A tyrosine on one of its strands is the landmark of this site on the DUF3858 domain-containing protein from Hymenobacter. Beside it lies a stretch of leucine, isoleucine, valine and proline, and nearby loops supply polar and charged groups. Every structure and binding effect described here is inferred by computation, and none has been measured.

The target: MATTAGHAQQSPAVAPADTARQLADTSNRSGYALGEVTTPESRLVKAYFPKSVNGFARSISFYYEHPEARPVPKVHTISVDKIRSMMVHEQYSETLVIGGKSLHLLAARLVDGPVELFNFAEARAVPLPIPIPGAALIPVLSIPYTNNRWFLRRGGELVEVKRSHFMEQLSQYLSTQPTLADRVRNNTEGYRYQDMVRIIGEYNQQQTAAGNTGN

The starting design, a 64-residue minibinder: GEVIMRLIKSEAIEMFKRFAELNGPDEKFLSKLRFARVEDKGRIYYDVIFPNKKIYDEFMDKLK

Modelled complex:
């Protein structure tokens, strides 16, 4: 029973429409927004958290007062292992657990429904060797990109969809909608690894329309 | 015959960023390509050199 988050005594975060408008006006300027973290012990922490939480390694920074307040508020950190779930700026996230073992990944839920889709976005780079004629050393052009990892939850069981096994793994996972599964199996344009939000959204819609809301 | 795509730096970065986001790093496929930095009339280009049209077409399909 954790009913009292720290008292960031500037502006009440729980007030009605005026507070919501006020928070929207200020939160867009600092990269932080008022949100809630639920700990593994079911305690609530209401504070200003980063608006984007995808790609965070093992901890996130937060403030009990708006970061633009004066005097400048103290920054705090929290390990993702102390975050069971998080709601910030209308984005729901969880620290993922498979088989009772934490993955130490704070992932955003992008699709809610009979199947839930979670995304963990990783910053990565591809090195391209660019030889210069006559040079002894080969320079490298490093290409930054975002690598998405996809996780599905159905009936309380979470599984990662591996890029290397995508077509077989996902088509089997979605087999109760055979037309959709066939599109995935055949690598149909628009139904590929990067299209997971569309694929899972369509699956959930078709399952609900057919009355198959179970696992 | 080889197929050569001549790009300025920003074009090369965006094309391979898109490739990697769609396909992952795909080191096996990328190892089939060669790259060269070329200066022409004071401008810097990056040549992407495909060993044949089949590999070029395969690359373009992987960008879809």
């Amino acid at each position: 029973m954790a009913t009292t988050a720290g008292h960031a005594q500037q502006s009440p975060a729980v007030a009605p429409a005026d507070t919501a408008r006020q928070l929207a006006d200020t939160s867009n300027r600092s990269g932080y927004a008022l949100g809630e973290v639920t700990t593994p012990e079911s305690r609530l922490v209401k504070a200003y958290f980063p608006k984007s939480v995808n790609g965070f390694a093992r901890s996130i920074s937060f403030y009990y007062e708006h970061p633009e307040a004066r005097p400048v508020p103290k920054v705090h950190t929290i390990s993702v292992d102390k975050i069971r779930s998080m709601m910030v700026h209308e984005q729901y996230s969880e620290t993922l657990v498979i088989g009772g073992k934490s993955l130490h990944l704070l992932a955003a839920r992008l699709v809610d429904g009979p199947v839930e889709l979670f995304n963990f976005a990783e910053a990565r780079a591809v090195p391209l060797p660019i030889p210069i004629p006559g040079a002894a050393l080969i320079p490298v052009l490093s290409i930054p990109y975002t690598n998405n990892r996809w996780f599905l939850r159905r009936g309380g069981e979470l599984v990662e969809v591996k890029r290397s096994h995508f077509m077989e793994q996902l088509s089997q996972y979605l087999s109760t909608q055979p037309t959709l599964a066939d599109r995935v199996r055949n690598n149909t344009e628009g139904y590929r690894y990067q299209d997971m939000v569309r694929i899972i959204g369509e699956y959930n819609q078709q399952q609900t329309a057919a009355g198959n809301t179970g696992n | 015959g080889e197929v050569i795509m001549r790009l300025i730096k920003s074009e090369a970065i965006e094309m391979f960023k898109r490739f990697a986001e769609l396909n992952g790093p795909d080191e096996k496929f990328l190892s089939k390509l060669r790259f060269a930095r070329v200066e022409d009339k004071g401008r810097i280009y990056y040549d992407v050199i495909f060993p044949n049209k089949k590999i070029y077409d395969e690359f373009m399909d992987k960008l879809k």

Residues numbered above 100 belong to the target, and all others to the binder. The binder's first helix lies against L128, I143 and the landmark Y145, while its second and third strands reach L128, P129, I130 and L141. Each round alters the incumbent, the best design so far, and is judged against it.

## Round 1: F16L, E21R, Y46G

In the first helix, F16 rests on the target's L128 and I143, while E21 lies against Y145 and hydrogen-bonds to the backbone of T146. Y46, in the third strand, covers I130 and L141. The variant shows a large predicted loss in affinity, and no reliable binding arrangement emerges. Two aromatic rings vanish and a charge reverses, so the damage could have several sources.

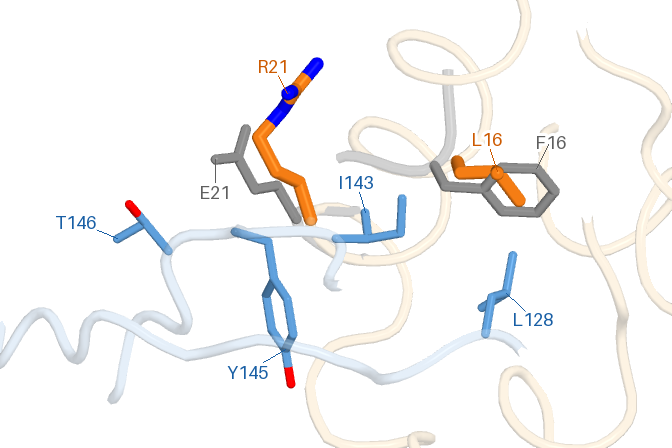
E21R and F16L near the target's L128, I143, Y145 and T146, with old side chains gray, new ones orange and target residues blue. Each close-up shows one of several predicted models, with close polar atoms joined by dashes; the discussion ignores those that don't recur across predictions.

## Round 2: E21P, P25I, F35L

E21 contacts Y145 and T146, the loop residue P25 grazes V126 and Y145, and F35 in the second strand covers L128, P129 and I130. These changes render the binder far less potent in the prediction, with no dependable placement on the target. Proline lacks the amide hydrogen that a helix normally uses, making E21P a plausible but unproven culprit.

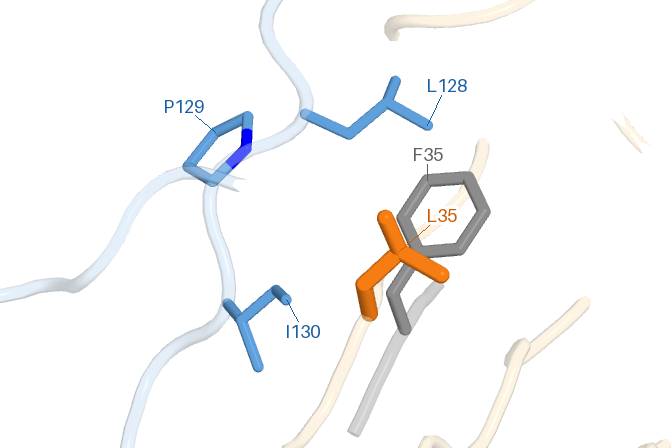
F35L beside the target's L128, P129 and I130.

## Round 3: F16R

This change alone replaces the helix phenylalanine that sits on L128 and I143. Computed affinity falls sharply, and the complex becomes uncertain. The likely reason is that arginine brings a charge to a surface of hydrocarbon, which cannot compensate it for the water it must shed.

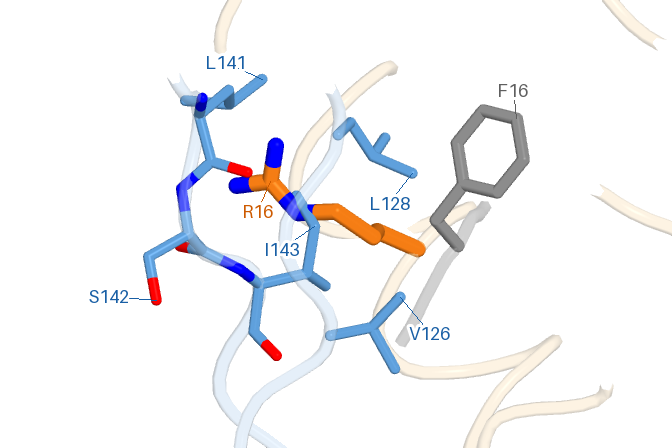
F16R laid onto the earlier design's pose, near the target's V126, L128, L141, S142 and I143.

## Round 4: K9R, E21K, L22E

All three lie in the first helix. K9 brushes L141, E21 holds Y145 and T146, and L22 touches Q194 while its backbone hydrogen-bonds to R163. The binder is expected to hold the target much less tightly, and it finds no convincing position. A lysine at 21 might be repelled by the nearby R163, though the three effects cannot be separated.

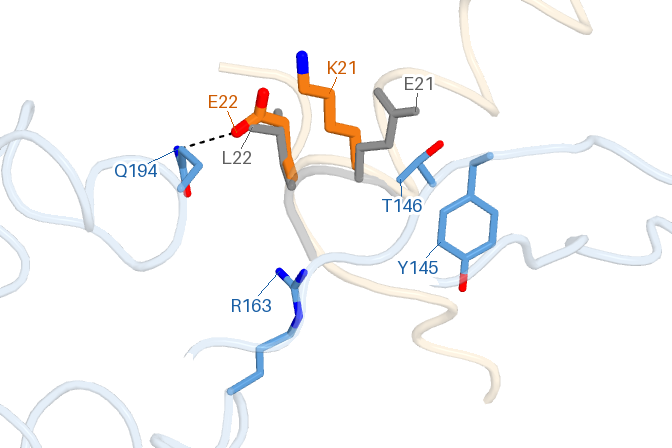
L22E and E21K with the target's Y145, T146, R163 and Q194.

## Round 5: A20F, L22N, F35L

The small helix residue A20 touches only Y145. L22 meets R163 and Q194, and F35 covers L128, P129 and I130. Against the incumbent, the variant is predicted to bind better, and all three changes carry forward.

F20 spans V126, L128, I143 and Y145. N22 keeps its predecessor's contacts and adds a hydrogen bond to Q194, while L35 sits on L128 and V140. The broad ring probably fills space that alanine leaves open, and an amide suits a glutamine neighbor, but neither can claim the gain alone. F35L, also present in round 2, is evidently tolerable in this company.

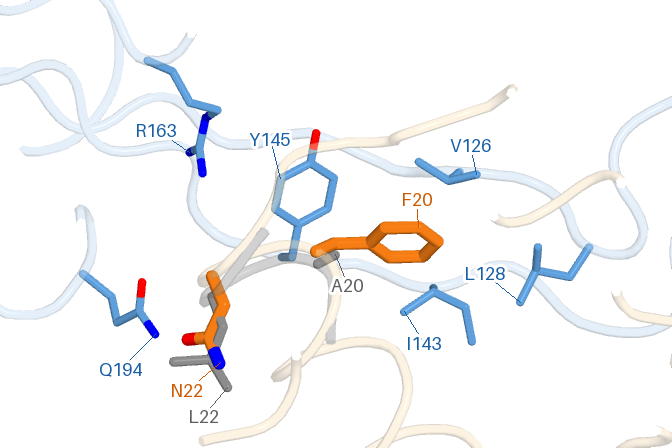
A20F and L22N among the target's V126, L128, I143, Y145, R163 and Q194.

## Round 6: E21F, N22S

At the end of the first helix, E21 lies against Y145 and T146, bonding to the latter's backbone, and N22 hydrogen-bonds to R163 and Q194. The variant registers a computed loss in affinity. F21 contacts Q194 instead, and S22 retains only the backbone bond to R163. The binder's K17 also leaves Y145. A phenyl ring cannot replace glutamate's hydrogen bond, and serine may be too short to reach Q194.

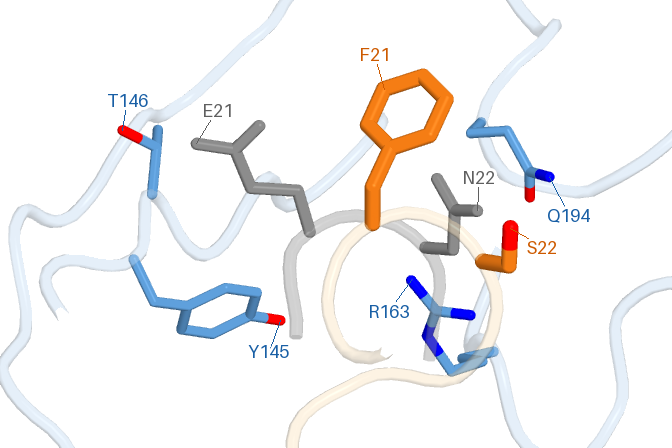
E21F and N22S near the target's Y145, T146, R163 and Q194.

## Round 7: E21K, R34L, Y46R

E21 engages Y145 and T146, the strand residue R34 has no lasting target contact, and Y46 now rests on V140 and L141. The changes leave the binder far less potent, as modelled. It shifts position, with K21 only skimming R163 and Q194, R46 hardly reaching L141, and L34 still uninvolved. Lysine probably cannot stand in for a hydrogen-bond acceptor, and arginine seems ill suited to an oily patch.

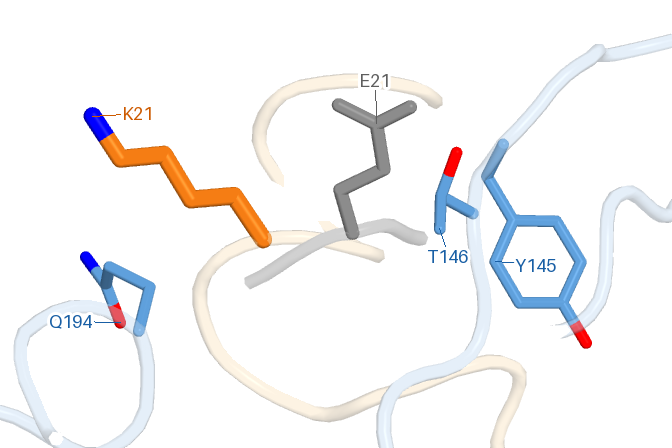
E21K with the target's Y145, T146 and Q194.

## Round 8: E21K, N22Q, P25A

E21 and N22 tie the helix end to Y145, T146, R163 and Q194, while P25 lightly touches I130 and Y145. Predicted affinity is greatly reduced, and no trustworthy complex forms. E21K recurs with different partners and a similar result, which strengthens the suspicion against it without isolating it.

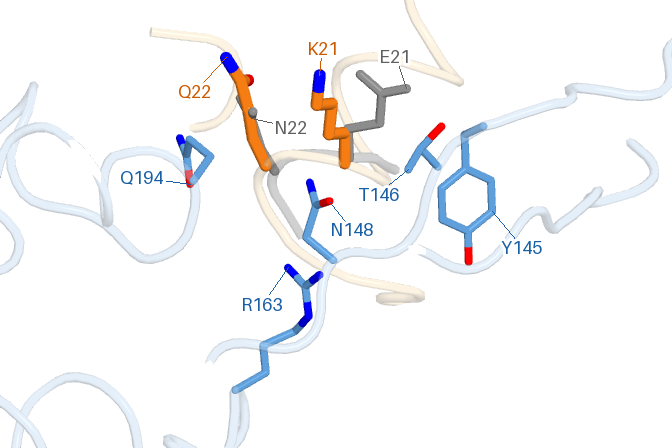
E21K and N22Q laid onto the earlier design's pose, near the target's Y145, T146, N148, R163 and Q194.

## Round 9: G24D, D61E

The loop residue G24 just reaches R163. D61, in the third helix, makes a salt bridge and a backbone hydrogen bond with R192. The pair is expected to leave the binder holding less tightly.

D24 gains a salt bridge to R163, and E61 keeps the one to R192 but loses the backbone bond. Exposed ion pairs often earn little because water competes for both partners, and replacing glycine may strain the loop.

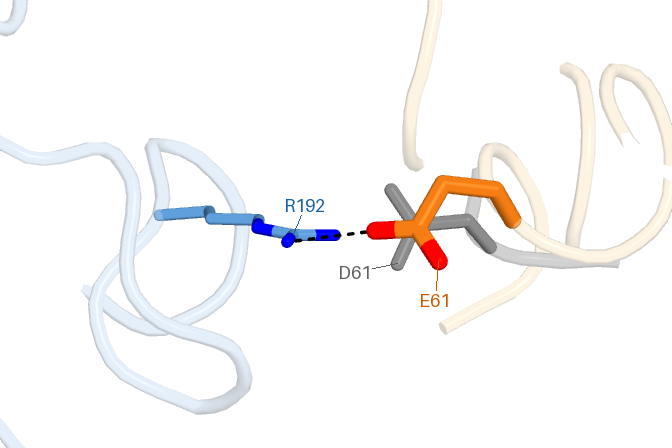
D61E beside the target's R192.

## Round 10: I4V, I8T

Neither I4, in the first strand, nor I8, in the following loop, makes sustained contact with the target. The comparison predicts better binding, and both changes join the incumbent. V4 and T8 also stay clear of the target. Elsewhere, L35 trades V140 for I130, and N22 loses its hydrogen bond to Q194. These contacts do not explain the gain.

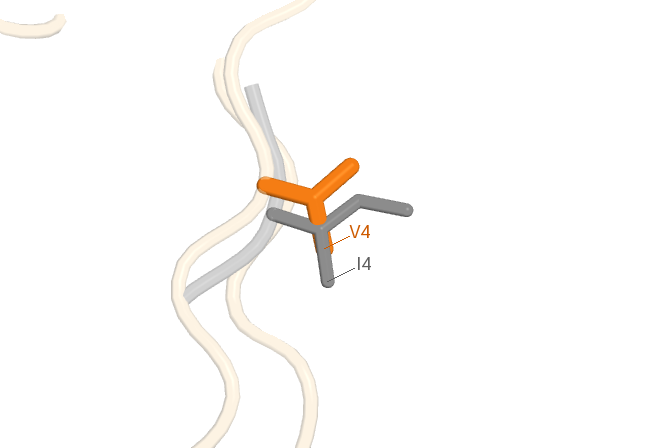
I4V, with no target residue close enough to be drawn.

## Round 11: A12E, F16Q

One helical turn apart, A12 grazes L141 and F16 lies on L128 and I143. The variant suffers a large computed loss in affinity and has no well-defined place on the target. Both new side chains are polar and would face hydrocarbon, probably repeating the mismatch of round 3.

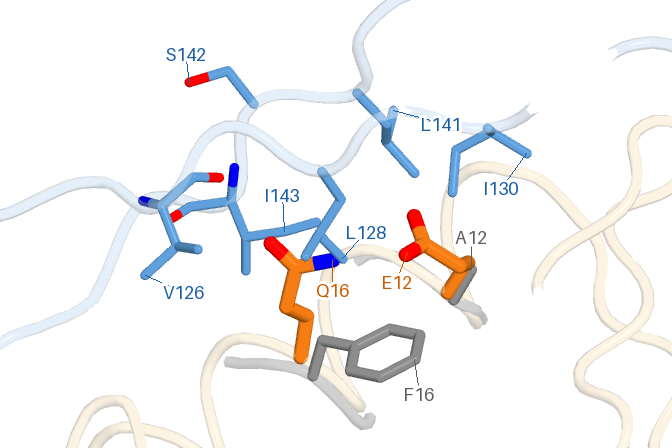
F16Q and A12E laid onto the earlier design's pose, near the target's V126, L128, I130, L141, S142 and I143.

## Round 12: A12F

This time the helix alanine, with its faint touch on L141, changes alone. The change makes the binder more potent in the prediction and is kept. F12 reaches L128, I130, L141 and I143, although the binder's K9 lets go of L141. The gain belongs to this one change, most likely because the ring buries nonpolar surface beyond a methyl group's reach.

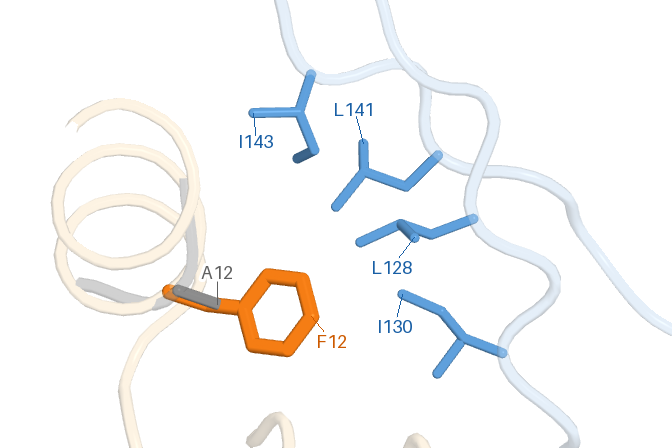
A12F among the target's L128, I130, L141 and I143.

## Round 13: F12L, K17N, K64F

F12 covers L128, I130, L141 and I143, K17 leans on Y145, and the terminal K64 forms a salt bridge with E189. Modelled affinity drops steeply. The binder moves, leaving L12 on I143 alone and F64 just brushing R192. N17 keeps Y145 and adds a hydrogen bond to the backbone of P144, which apparently cannot offset the lost packing.

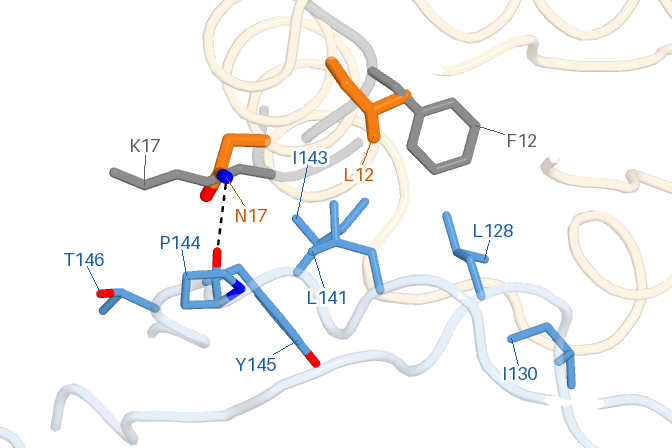
F12L and K17N near the target's L128, I130, L141, I143, P144, Y145 and T146.

## Round 14: F12V

Here only the ring bridging L128, I130, L141 and I143 is replaced. The binder is predicted to grip less tightly. V12 scarcely reaches L141, much like the original alanine. In the second strand, A36 and V38 leave P133, and R37 loses its backbone hydrogen bond to P131. Nonpolar character seems insufficient at position 12 without size.

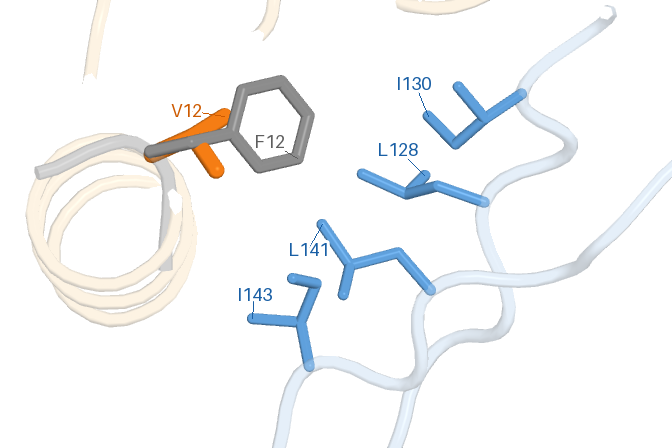
F12V with the target's L128, I130, L141 and I143.

## Round 15: K64L

The binder's terminal lysine lies against the target's E189 and pairs with its charge. Computed binding is about equivalent to the incumbent's, so K64 stays. L64 keeps the contact but loses the salt bridge, suggesting that this peripheral ion pair contributes little.

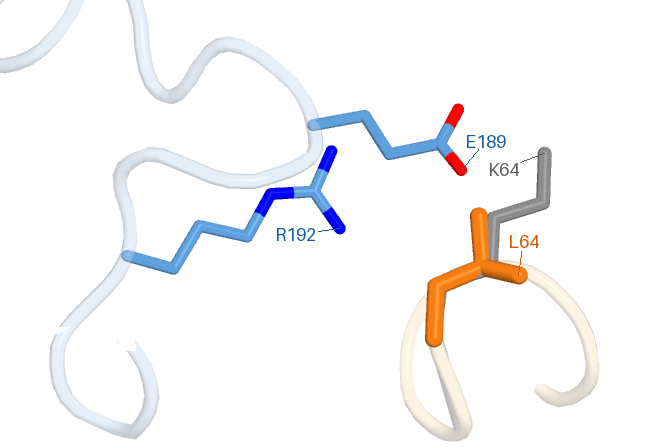
K64L near the target's E189 and R192.

## Round 16: I13V, F20A

In the first helix, I13 sits on L141 and I143, and F20 spans V126, L128, I143 and Y145. The variant incurs a large predicted loss in affinity. The binder shifts, V13 only skims I143, and A20 retains just V126 and Y145. F12 loses I130 and F16 loses L128, suggesting that these side chains work as one cluster, though the two changes are not tested separately.

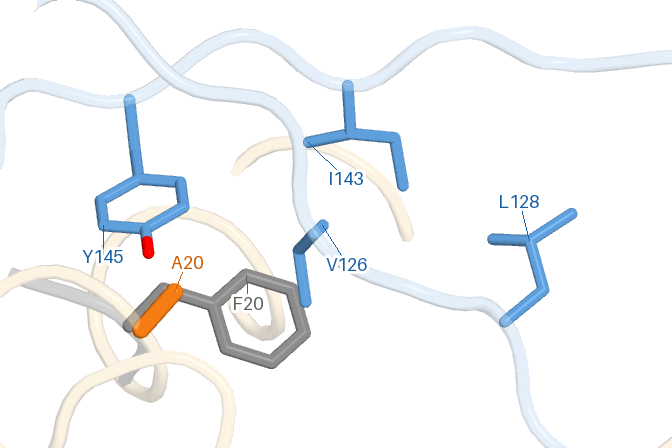
F20A with the target's V126, L128, I143 and Y145.

## Round 17: F12K, E21D, A36L

F12 covers the patch around L141, E21 engages Y145 and T146, and A36 in the second strand touches P133. The changes render the binder far less potent by computation. In a displaced complex, K12 has no stable contact, D21 meets R163 and Q194, and L36 finds L137 and P139. Trading the ring for a charge probably costs much, and aspartate may be too short for glutamate's role.

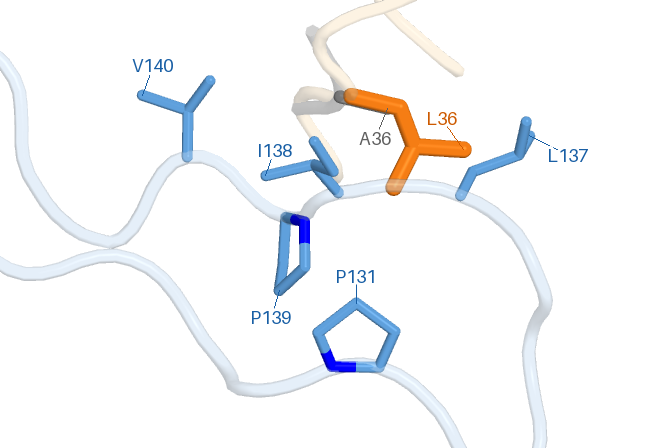
A36L near the target's P131, L137, I138, P139 and V140, with the old binder laid onto the new pose.

## The resulting design

The best design is the incumbent from round 12, carrying I4V, I8T, A12F, A20F, L22N and F35L. Its interface is confidently modelled, and its predicted binding is far better than the starting design's.

Its sequence: GEVVMRLTKSEFIEMFKRFFENNGPDEKFLSKLRLARVEDKGRIYYDVIFPNKKIYDEFMDKLK

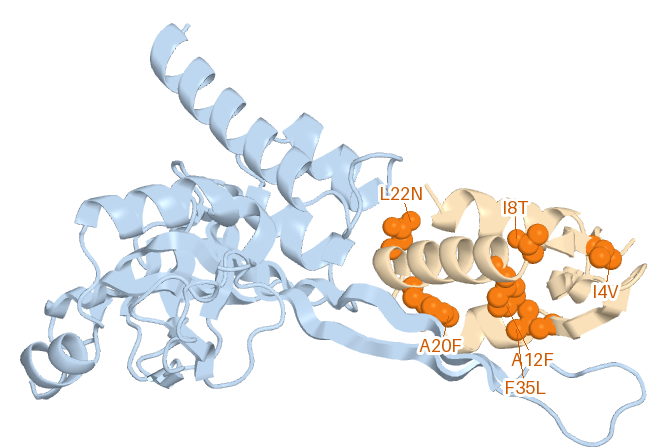
The final complex, with the target pale blue, the binder pale orange and side chains that differ from the start as orange spheres.

## What the target favors

The predictions favor a helix presenting large nonpolar side chains, here F12, I13, F16 and F20, to the target's V126, L128, I130, L141, I143 and Y145. Single changes support phenylalanine at 12 and 16, while the evidence at 13 and 20 comes from combinations. From the strands, L35 and Y46 extend this cover, and R37 bonds backbone to backbone with P131.

At the polar edge, they favor glutamate at 21 to accept a hydrogen bond from the backbone of T146, although it is never changed alone. The best design also keeps the backbone bond from position 22 to R163, and aspartate at 61 against R192. Position 64 tolerates losing its charge.

The predictions argue against shrinking the central nonpolar side chains, placing charged or polar groups on the hydrophobic patch, and counting on an exposed salt bridge to improve binding.